# Mutating a nanobody against a CdiI immunity protein

The target was a CdiI immunity protein domain-containing protein from Erwiniaceae.

Target sequence: MDRISISELDNFIGVYFGHDYVMVEPGHEIEPKIQAYIHDMPDANLHALLADIELFLDECDDTEPDFRAHYKGEFAPANWDTTAQAFLARVQERVSAALKNRER

Starting nanobody, numbered sequentially along the chain: EVQLVESGGGLVQPGGSLTLSCAASGSTISTYAVAWYRQAPGKKRELVAGISPGGSTNYMDSVKGRFTISRDNAKNSVYLQMNSLRAEDTAVYYCAALNPILSGGQRPKLYWGQGTLVTVSS

This is the structural model for those sequences.
Amino acid sequence: MDRISISELDNFIGVYFGHDYVMVEPGHEIEPKIQAYIHDMPDANLHALLADIELFLDECDDTEPDFRAHYKGEFAPANWDTTAQAFLARVQERVSAALKNRER
Amino acid sequence: EVQLVESGGGLVQPGGSLTLSCAASGSTISTYAVAWYRQAPGKKRELVAGISPGGSTNYMDSVKGRFTISRDNAKNSVYLQMNSLRAEDTAVYYCAALNPILSGGQRPKLYWGQGTLVTVSS
């Protein structure tokens, strides 16, 4: 492997926001897609997603251009009325809350 | 690694019904998102209906109330029940599957069947 492993973040974005997102959840709103992912995935994936987001933010030099370059052709946050920072923070919040709720 | 084979297409009169089947082999599709697409001559391929791994369904507006997508995990199959068929439903129908659970840095991959022809004509 010759790059940082953030495969769960790549999977999350590629499936729910990528070229074929309409077959998974067809809306053009971020929140329903986050909730669909949470509904579909076990705890291990949710934990991996949080870890991958943290790793990406720790390793990037400049969040917005680095995110845009990494997901070029799959997901452009501006087309979803958000920024990479705001998007990732929202995903972190929703996934963390879901994990807390599953503890009950 | 999953292979998809569609069946059930044919010639039907307007107002008629058909059931399309998508049989999967090579992998269990219970964890896949699965959808039916269609492509009419001279048109781009369009999503008709989808079903998530969790069982949530979605439909294009023109087929809502007429088409039903369903999954039978025991048979490793997905179905499209098409009722009240119209001439504009004439197309080659394709089953497509996408695994949202990946390992080892793989990107999601979309698998396609070879298609089944539905003709709605008098």
């Amino acid at each position: 492997m010759d790059r940082i492993s953030i495969s769960e973040l790549d999977n999350f974005i590629g499936v729910y926001f990528g070229h074929d997102y309409v077959m998974v959840e067809p809306g053009h709103e971020i929140e329903p897609k986050i909730q669909a992912y949470i509904h579909d995935m076990p705890d291990a994936n949710l934990h991996a997603l949080l870890a991958d987001i943290e790793l990406f933010l720790d390793e990037c030099d400049d969040t917005e251009p680095d995110f845009r370059a990494h997901y070029k052709g799959e997901f452009a946050p501006a087309n979803w009325d958000t920024t990479a920072q705001a998007f990732l923070a929202r995903v972190q919040e929703r996934v963390s809350a879901a994990l807390k709720n599953r503890e009950r | 690694e999953v292979q998809l084979v569609e069946s059930g297409g044919g010639l039907v009169q307007p107002g008629g019904s058909l059931t399309l089947s998508c049989a999967a082999s090579g992998s269990t599709i219970s964890t896949y998102a699965v959808a039916w697409y269609r492509q009419a001559p001279g048109k781009k391929r369009e999503l008709v209906a989808g079903i998530s791994p969790g069982g949530s369904t979605n439909y294009m507006d023109s087929v809502k109330g007429r088409f039903t997508i369903s999954r039978d995990n025991a048979k490793n199959s997905v179905y499209l029940q098409m009722n009240s068929l119209r001439a504009e439903d004439t197309a080659v129908y394709y089953c497509a599957a996408l695994n949202p659970i990946l390992s080892g840095g793989q990107r999601p991959k979309l698998y396609w069947g070879q298609g089944t022809l539905v003709t709605v004509s008098s």

All structures and outcomes here came from computation, and none was measured in an experiment.

## Trial 1: A97I

Scoring A97I suggested poorer binding than the starting design, which stayed the baseline. In the binder's CDR3, A97 only grazed the target's M23, and with isoleucine there the complex could not be modelled reliably. The larger, branched side chain may not have fitted, though there were no new contacts to confirm that.

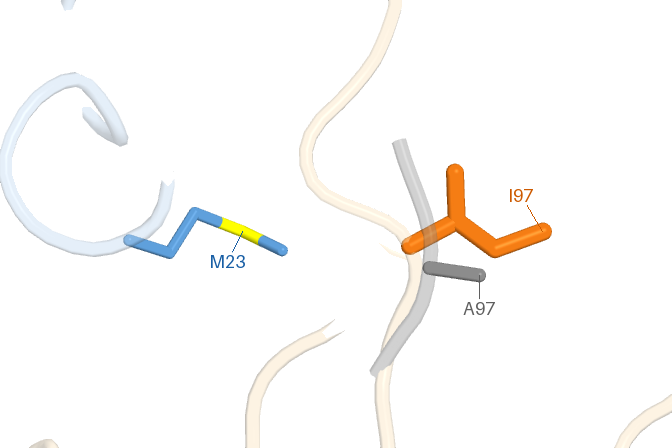
A97I laid onto the baseline pose near target M23, with the old side chain in gray, the new one in orange and the target in blue. Only one of the repeated predictions is pictured each time, with dashes for its possible hydrogen bonds; the text counts only contacts that most of the models share.

## Trial 2: N58D

N58D looked likely to make the binder less potent than the baseline in the predictions. N58 in CDR2 had rested against the target's P26, while the aspartate variant found no dependable pose. The two side chains are similar in size, so the likelier problem was adding negative charge near an acidic stretch of the target.

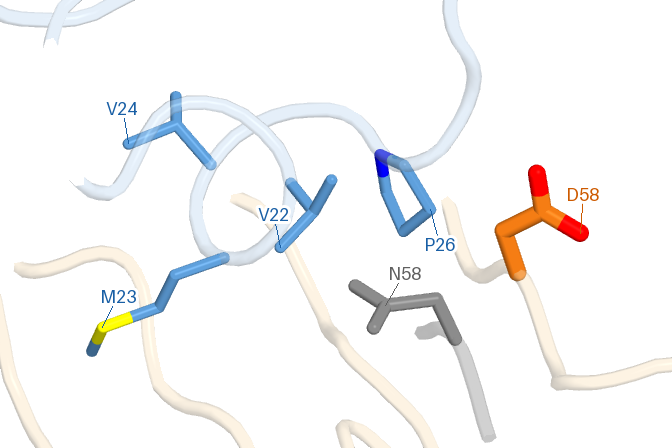
N58D with target residues V22, M23, V24 and P26.

## Trial 3: I101L

Per the model, I101L probably lowered affinity. I101 in CDR3 had packed against the target's M41, and the leucine version could not be placed with confidence. Both residues are hydrophobic and equal in size, which suggested that the branching of the side chain mattered.

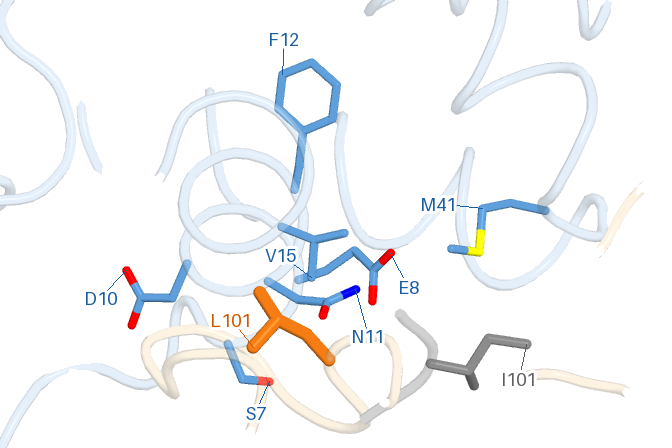
I101L laid onto the baseline pose, with target residues including N11, V15 and M41.

## Trial 4: P108Y

With P108Y, predicted binding went up, and this variant became the baseline. P108 in CDR3 had lain against the target's N11, G14 and V15. Tyrosine kept the packing on G14 and V15 and added a backbone hydrogen bond to N11. Unlike proline, tyrosine has a backbone NH, and its ring can cover the flat spot that a glycine leaves on a helix.

Other backbone hydrogen bonds were rearranged too. Binder L102 and Q106 gained them to target N45 and N11, while binder G54 and P100 lost theirs to D40 and N11. The benefit may therefore have come partly from the loop settling differently.

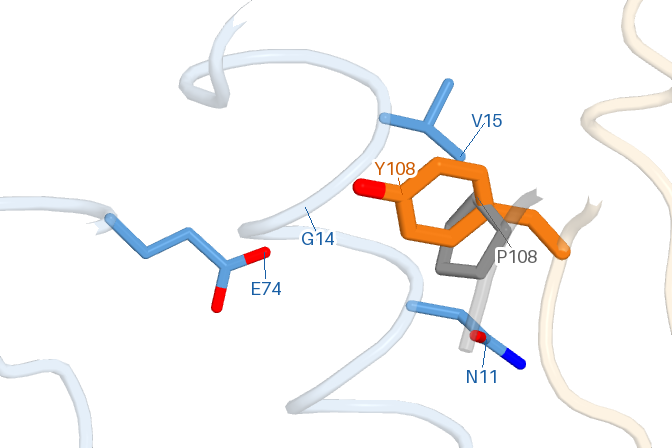
P108Y with target residues N11, G14, V15 and E74.

## Trial 5: L98F

Scoring L98F suggested much poorer binding. L98 in CDR3 had touched the target's V15, and phenylalanine left the model without a trustworthy complex. A rigid aromatic ring was plausibly too bulky for the space that leucine occupied.

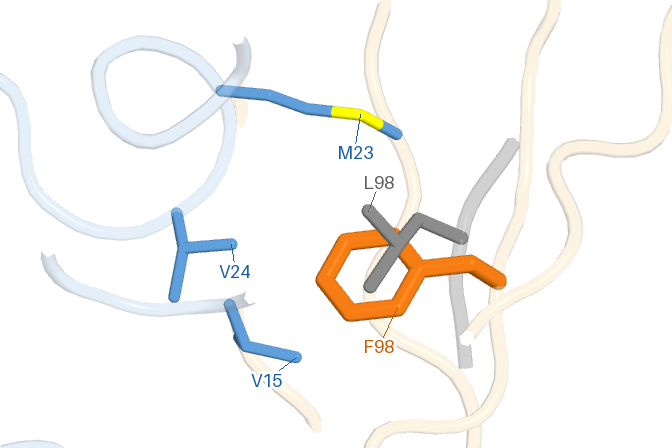
L98F with target residues V15, M23 and V24.

## Trial 6: N58S

N58S was predicted to leave the binder less potent than the baseline. Serine still contacted the target's P26, and binder Y37 even gained a hydrogen bond to target D20, so the contacts did not explain the drop. Taken with N58D, it hinted that both asparagine's length and its neutral amide were useful.

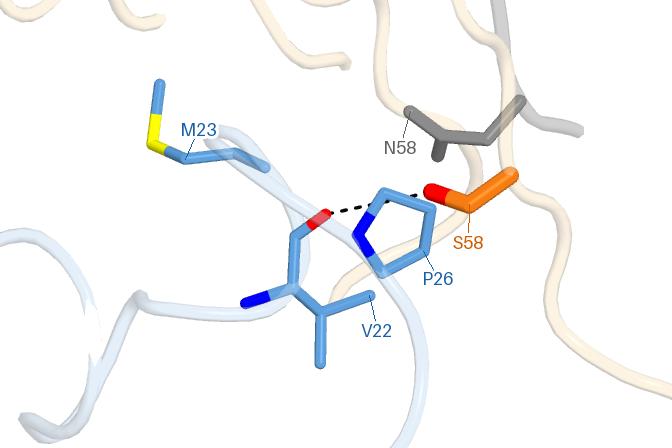
N58S with target residues V22, M23 and P26.

## Trial 7: P100V

Per the model, P100V probably boosted affinity by a large margin, and it joined P108Y in the baseline. P100 in CDR3 had leaned on the target's M41, whereas valine sat against V15 and Y16. Binder G54 also recovered its backbone hydrogen bond to target D40. A compact hydrophobic side chain suited that nonpolar patch of helix, and removing proline's ring may also have relaxed the loop.

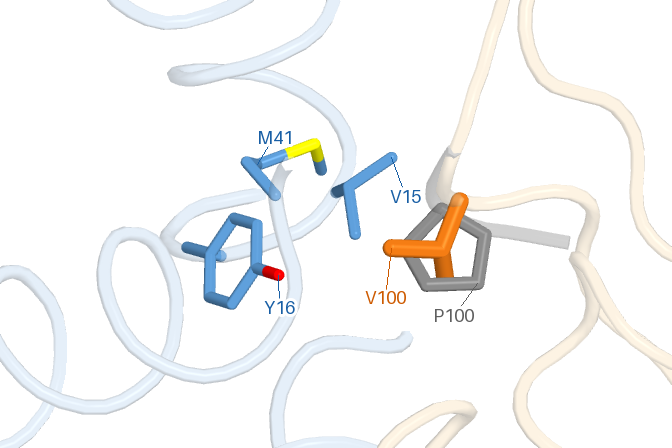
P100V with target residues V15, Y16 and M41.

## Trial 8: S52R

Computed binding rose with S52R, which was carried forward as well. S52 in CDR2 had hydrogen-bonded to the target's D40. Arginine formed salt bridges with both E25 and D40 and packed along V24, A36 and D40. Its reach and positive charge probably explained the gain, since serine is too short to span the two acids.

Binder P53 lost its packing on target D40, and V100 came away from V15 and Y16. Those valine contacts were evidently not a fixed feature of the interface.

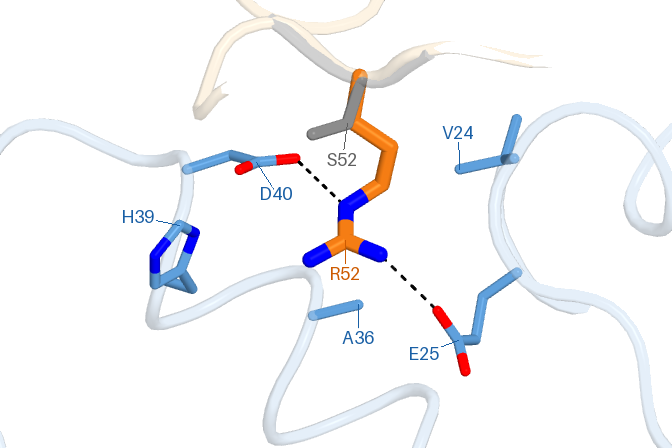
S52R with target residues V24, E25, A36, H39 and D40.

## Trial 9: L110D

Scoring L110D pointed to far poorer binding. L110 in CDR3 had covered the target's D20 and M23. Aspartate removed that hydrophobic surface and brought a negative charge close to D20, a likely source of repulsion.

The binder shifted, with A35 and Y37 losing their packing on target M23 and L47 losing V22. New contacts from Y37 and L47 to target D20, and from P53 to D40, did not compensate.

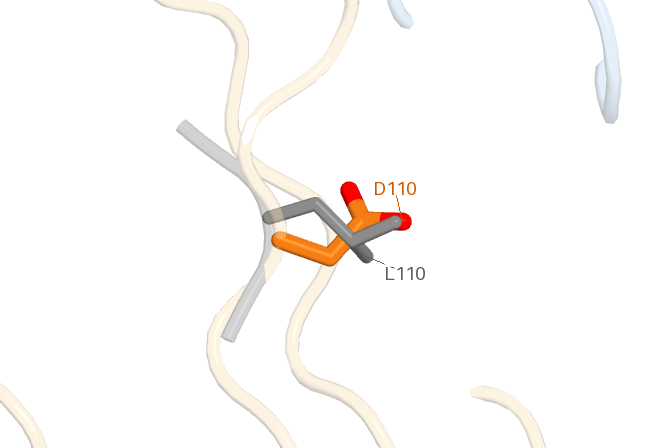
L110D, with the baseline binder laid onto the variant's pose.

## Trial 10: R107N

R107N was predicted to leave the binder about as potent as the baseline, so arginine stayed. R107 in CDR3 had made a salt bridge with the target's E74 and a hydrogen bond to the D10 backbone, while asparagine merely brushed N11. Binder V100 picked up target V15 and M41. Either that offset the loss, or the arginine's bonds had contributed little.

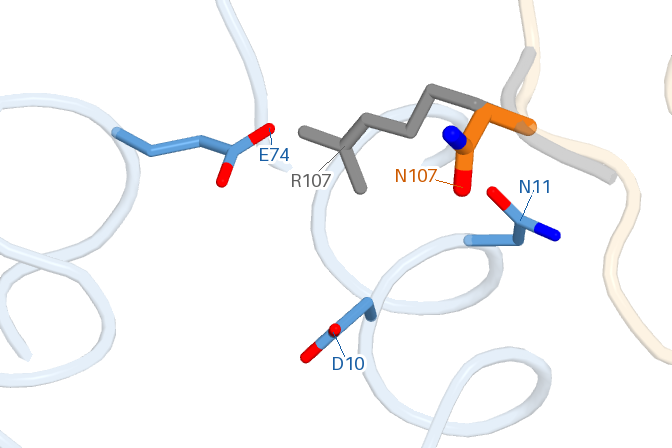
R107N with target residues D10, N11 and E74.

## Trial 11: R107K

Per the model, R107K probably did not alter affinity, and it was not kept. Lysine preserved the charge but lost the bonds to target E74 and D10, only skimming N11. This time nothing was gained elsewhere, which favored the idea that those bonds were dispensable. Surface salt bridges often add little, because water already solvates both partners well.

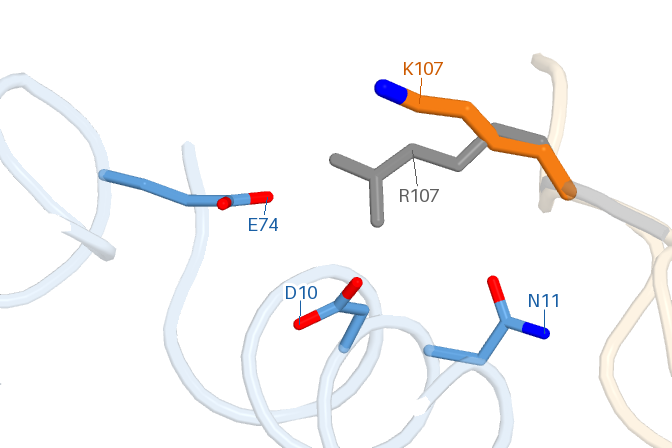
R107K with target residues D10, N11 and E74.

## Trial 12: L102Q

With L102Q, modelled binding went down. Glutamine kept this CDR3 position's packing on target N11 and its backbone hydrogen bond to N45, and added a hydrogen bond to N11. Binder V100 also gained a backbone bond to N11 and packing on V15 and Y16.

However, binder Q106 and Y108 lost their backbone bonds to N11, and R107 lost its bond to target D10. The new amide seemed to disturb an existing network more than it added to it.

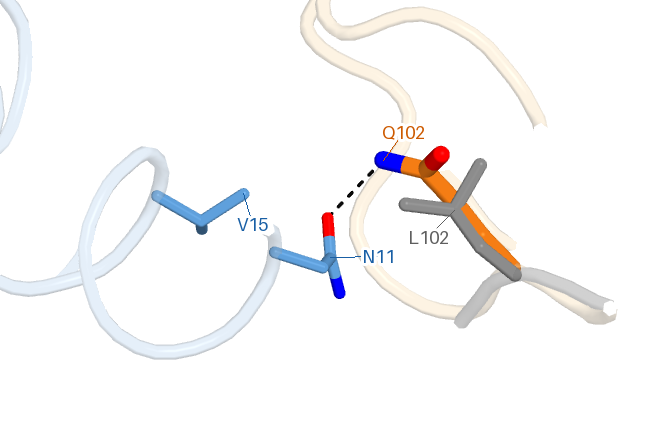
L102Q with target residues N11 and V15.

## Trial 13: A33W

Scoring A33W suggested much weaker binding. A33 in CDR1 had scarcely reached the target's M23 and V24, and tryptophan packed against both, along with V22. In exchange, binder A35 and Y37 lost M23, and L47 lost V22. The large ring probably acted as a wedge, holding this target loop off the face of the nanobody.

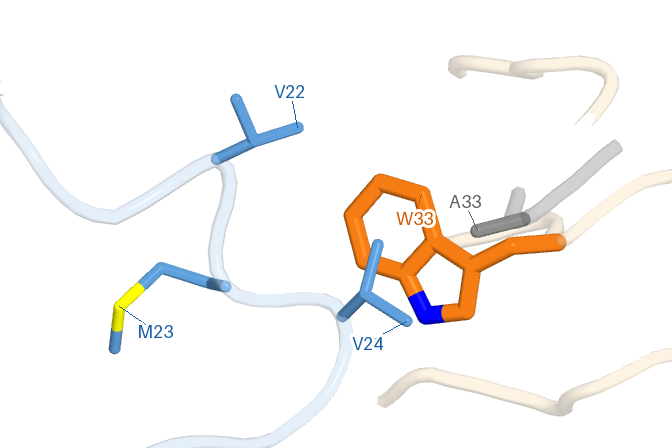
A33W with target residues V22, M23 and V24.

## Trial 14: L98Y

L98Y was expected, from the modelling, to render the binder less potent than the baseline. Tyrosine retained leucine's contacts with target V15 and M23 and added D20 and V24. Binder V100 gained V15 and M41, while R107 lost its bond to the target's D10 backbone. As with phenylalanine, an aromatic ring seemed a poor fit here, despite the extra contacts.

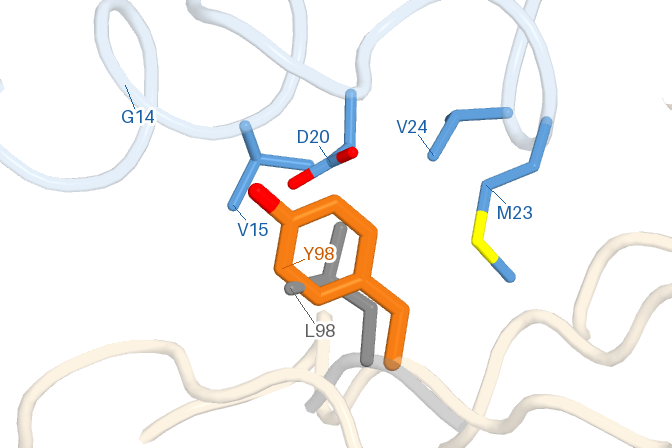
L98Y with target residues G14, V15, D20, M23 and V24.

## Trial 15: A97V

Per the model, A97V probably lowered affinity sharply. Alanine had lightly touched the target's M23, but valine made no consistent contact and the binder moved. Binder T31 met target M41 and P42, and Y37 hydrogen-bonded to D20, but the packing of A35, Y37 and L47 around target V22 and M23 was disrupted. Together with A97I, this suggested that position 97 had no room for a β-branched side chain.

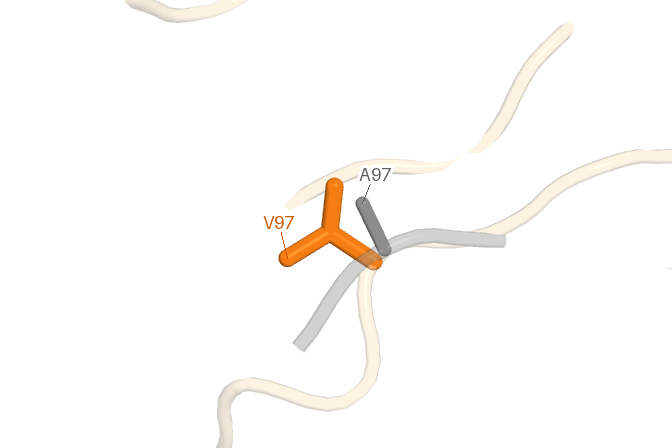
A97V, with the baseline binder laid onto the variant's pose.

## Trial 16: L98I

Predicted binding stayed about where it was with L98I, and leucine was retained. Isoleucine held on to the target's M23 but gave up V15, while binder V100 gained target M41. An aliphatic residue of the same size was apparently tolerated where the aromatics were not.

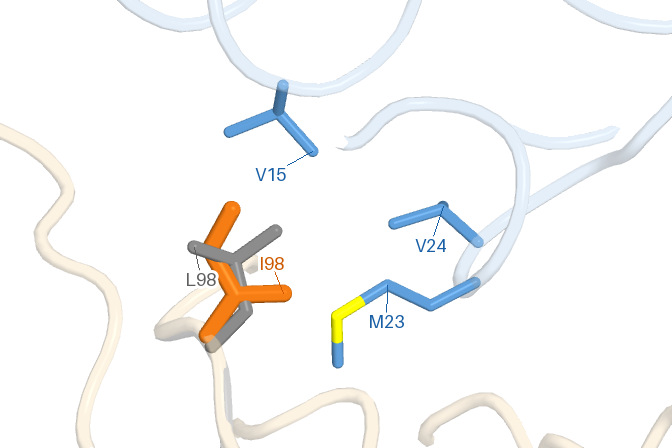
L98I with target residues V15, M23 and V24.

## The final design and what the target wants

The best design was S52R+P100V+P108Y, with a confidently modelled interface and far better predicted binding than the start.

Final sequence: EVQLVESGGGLVQPGGSLTLSCAASGSTISTYAVAWYRQAPGKKRELVAGIRPGGSTNYMDSVKGRFTISRDNAKNSVYLQMNSLRAEDTAVYYCAALNVILSGGQRYKLYWGQGTLVTVSS

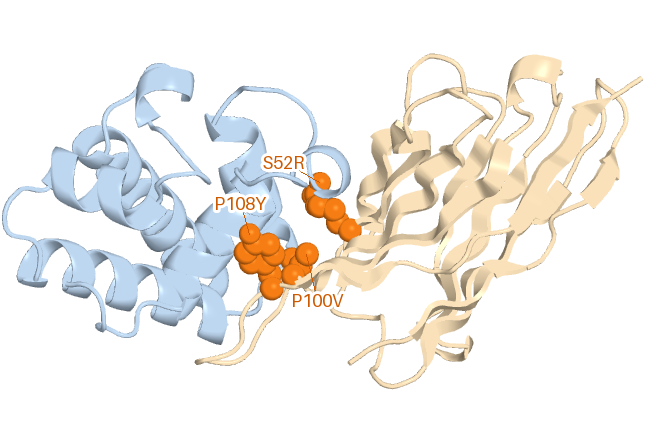
The final complex, with the target in pale blue, the binder in pale orange and the side chains of S52R+P100V+P108Y as orange spheres.

The predictions favored a snug hydrophobic cradle for the target's M23, formed by binder A35, Y37, L47, A96, L98 and L110. Around it, they preferred alanine at 33 and 97, leucine or isoleucine at 98, and leucine over aspartate at 110. In CDR2, they favored a long cationic side chain at 52 to bridge target E25 and D40, and asparagine at 58 beside P26.

Along the target helix carrying N11, G14 and V15, they favored tyrosine at 108 and valine at 100 in place of prolines, with leucine at 102 and the backbone hydrogen bonds to N11 intact. Isoleucine was preferred at 101, against target M41 and P42, while 107 accepted either polar replacement tried.

The changes to avoid, by these predictions, were added bulk at 33 or 97, aromatics at 98, negative charge at 58 or 110, and any new contact that came at the cost of the packing around the target's V22 and M23.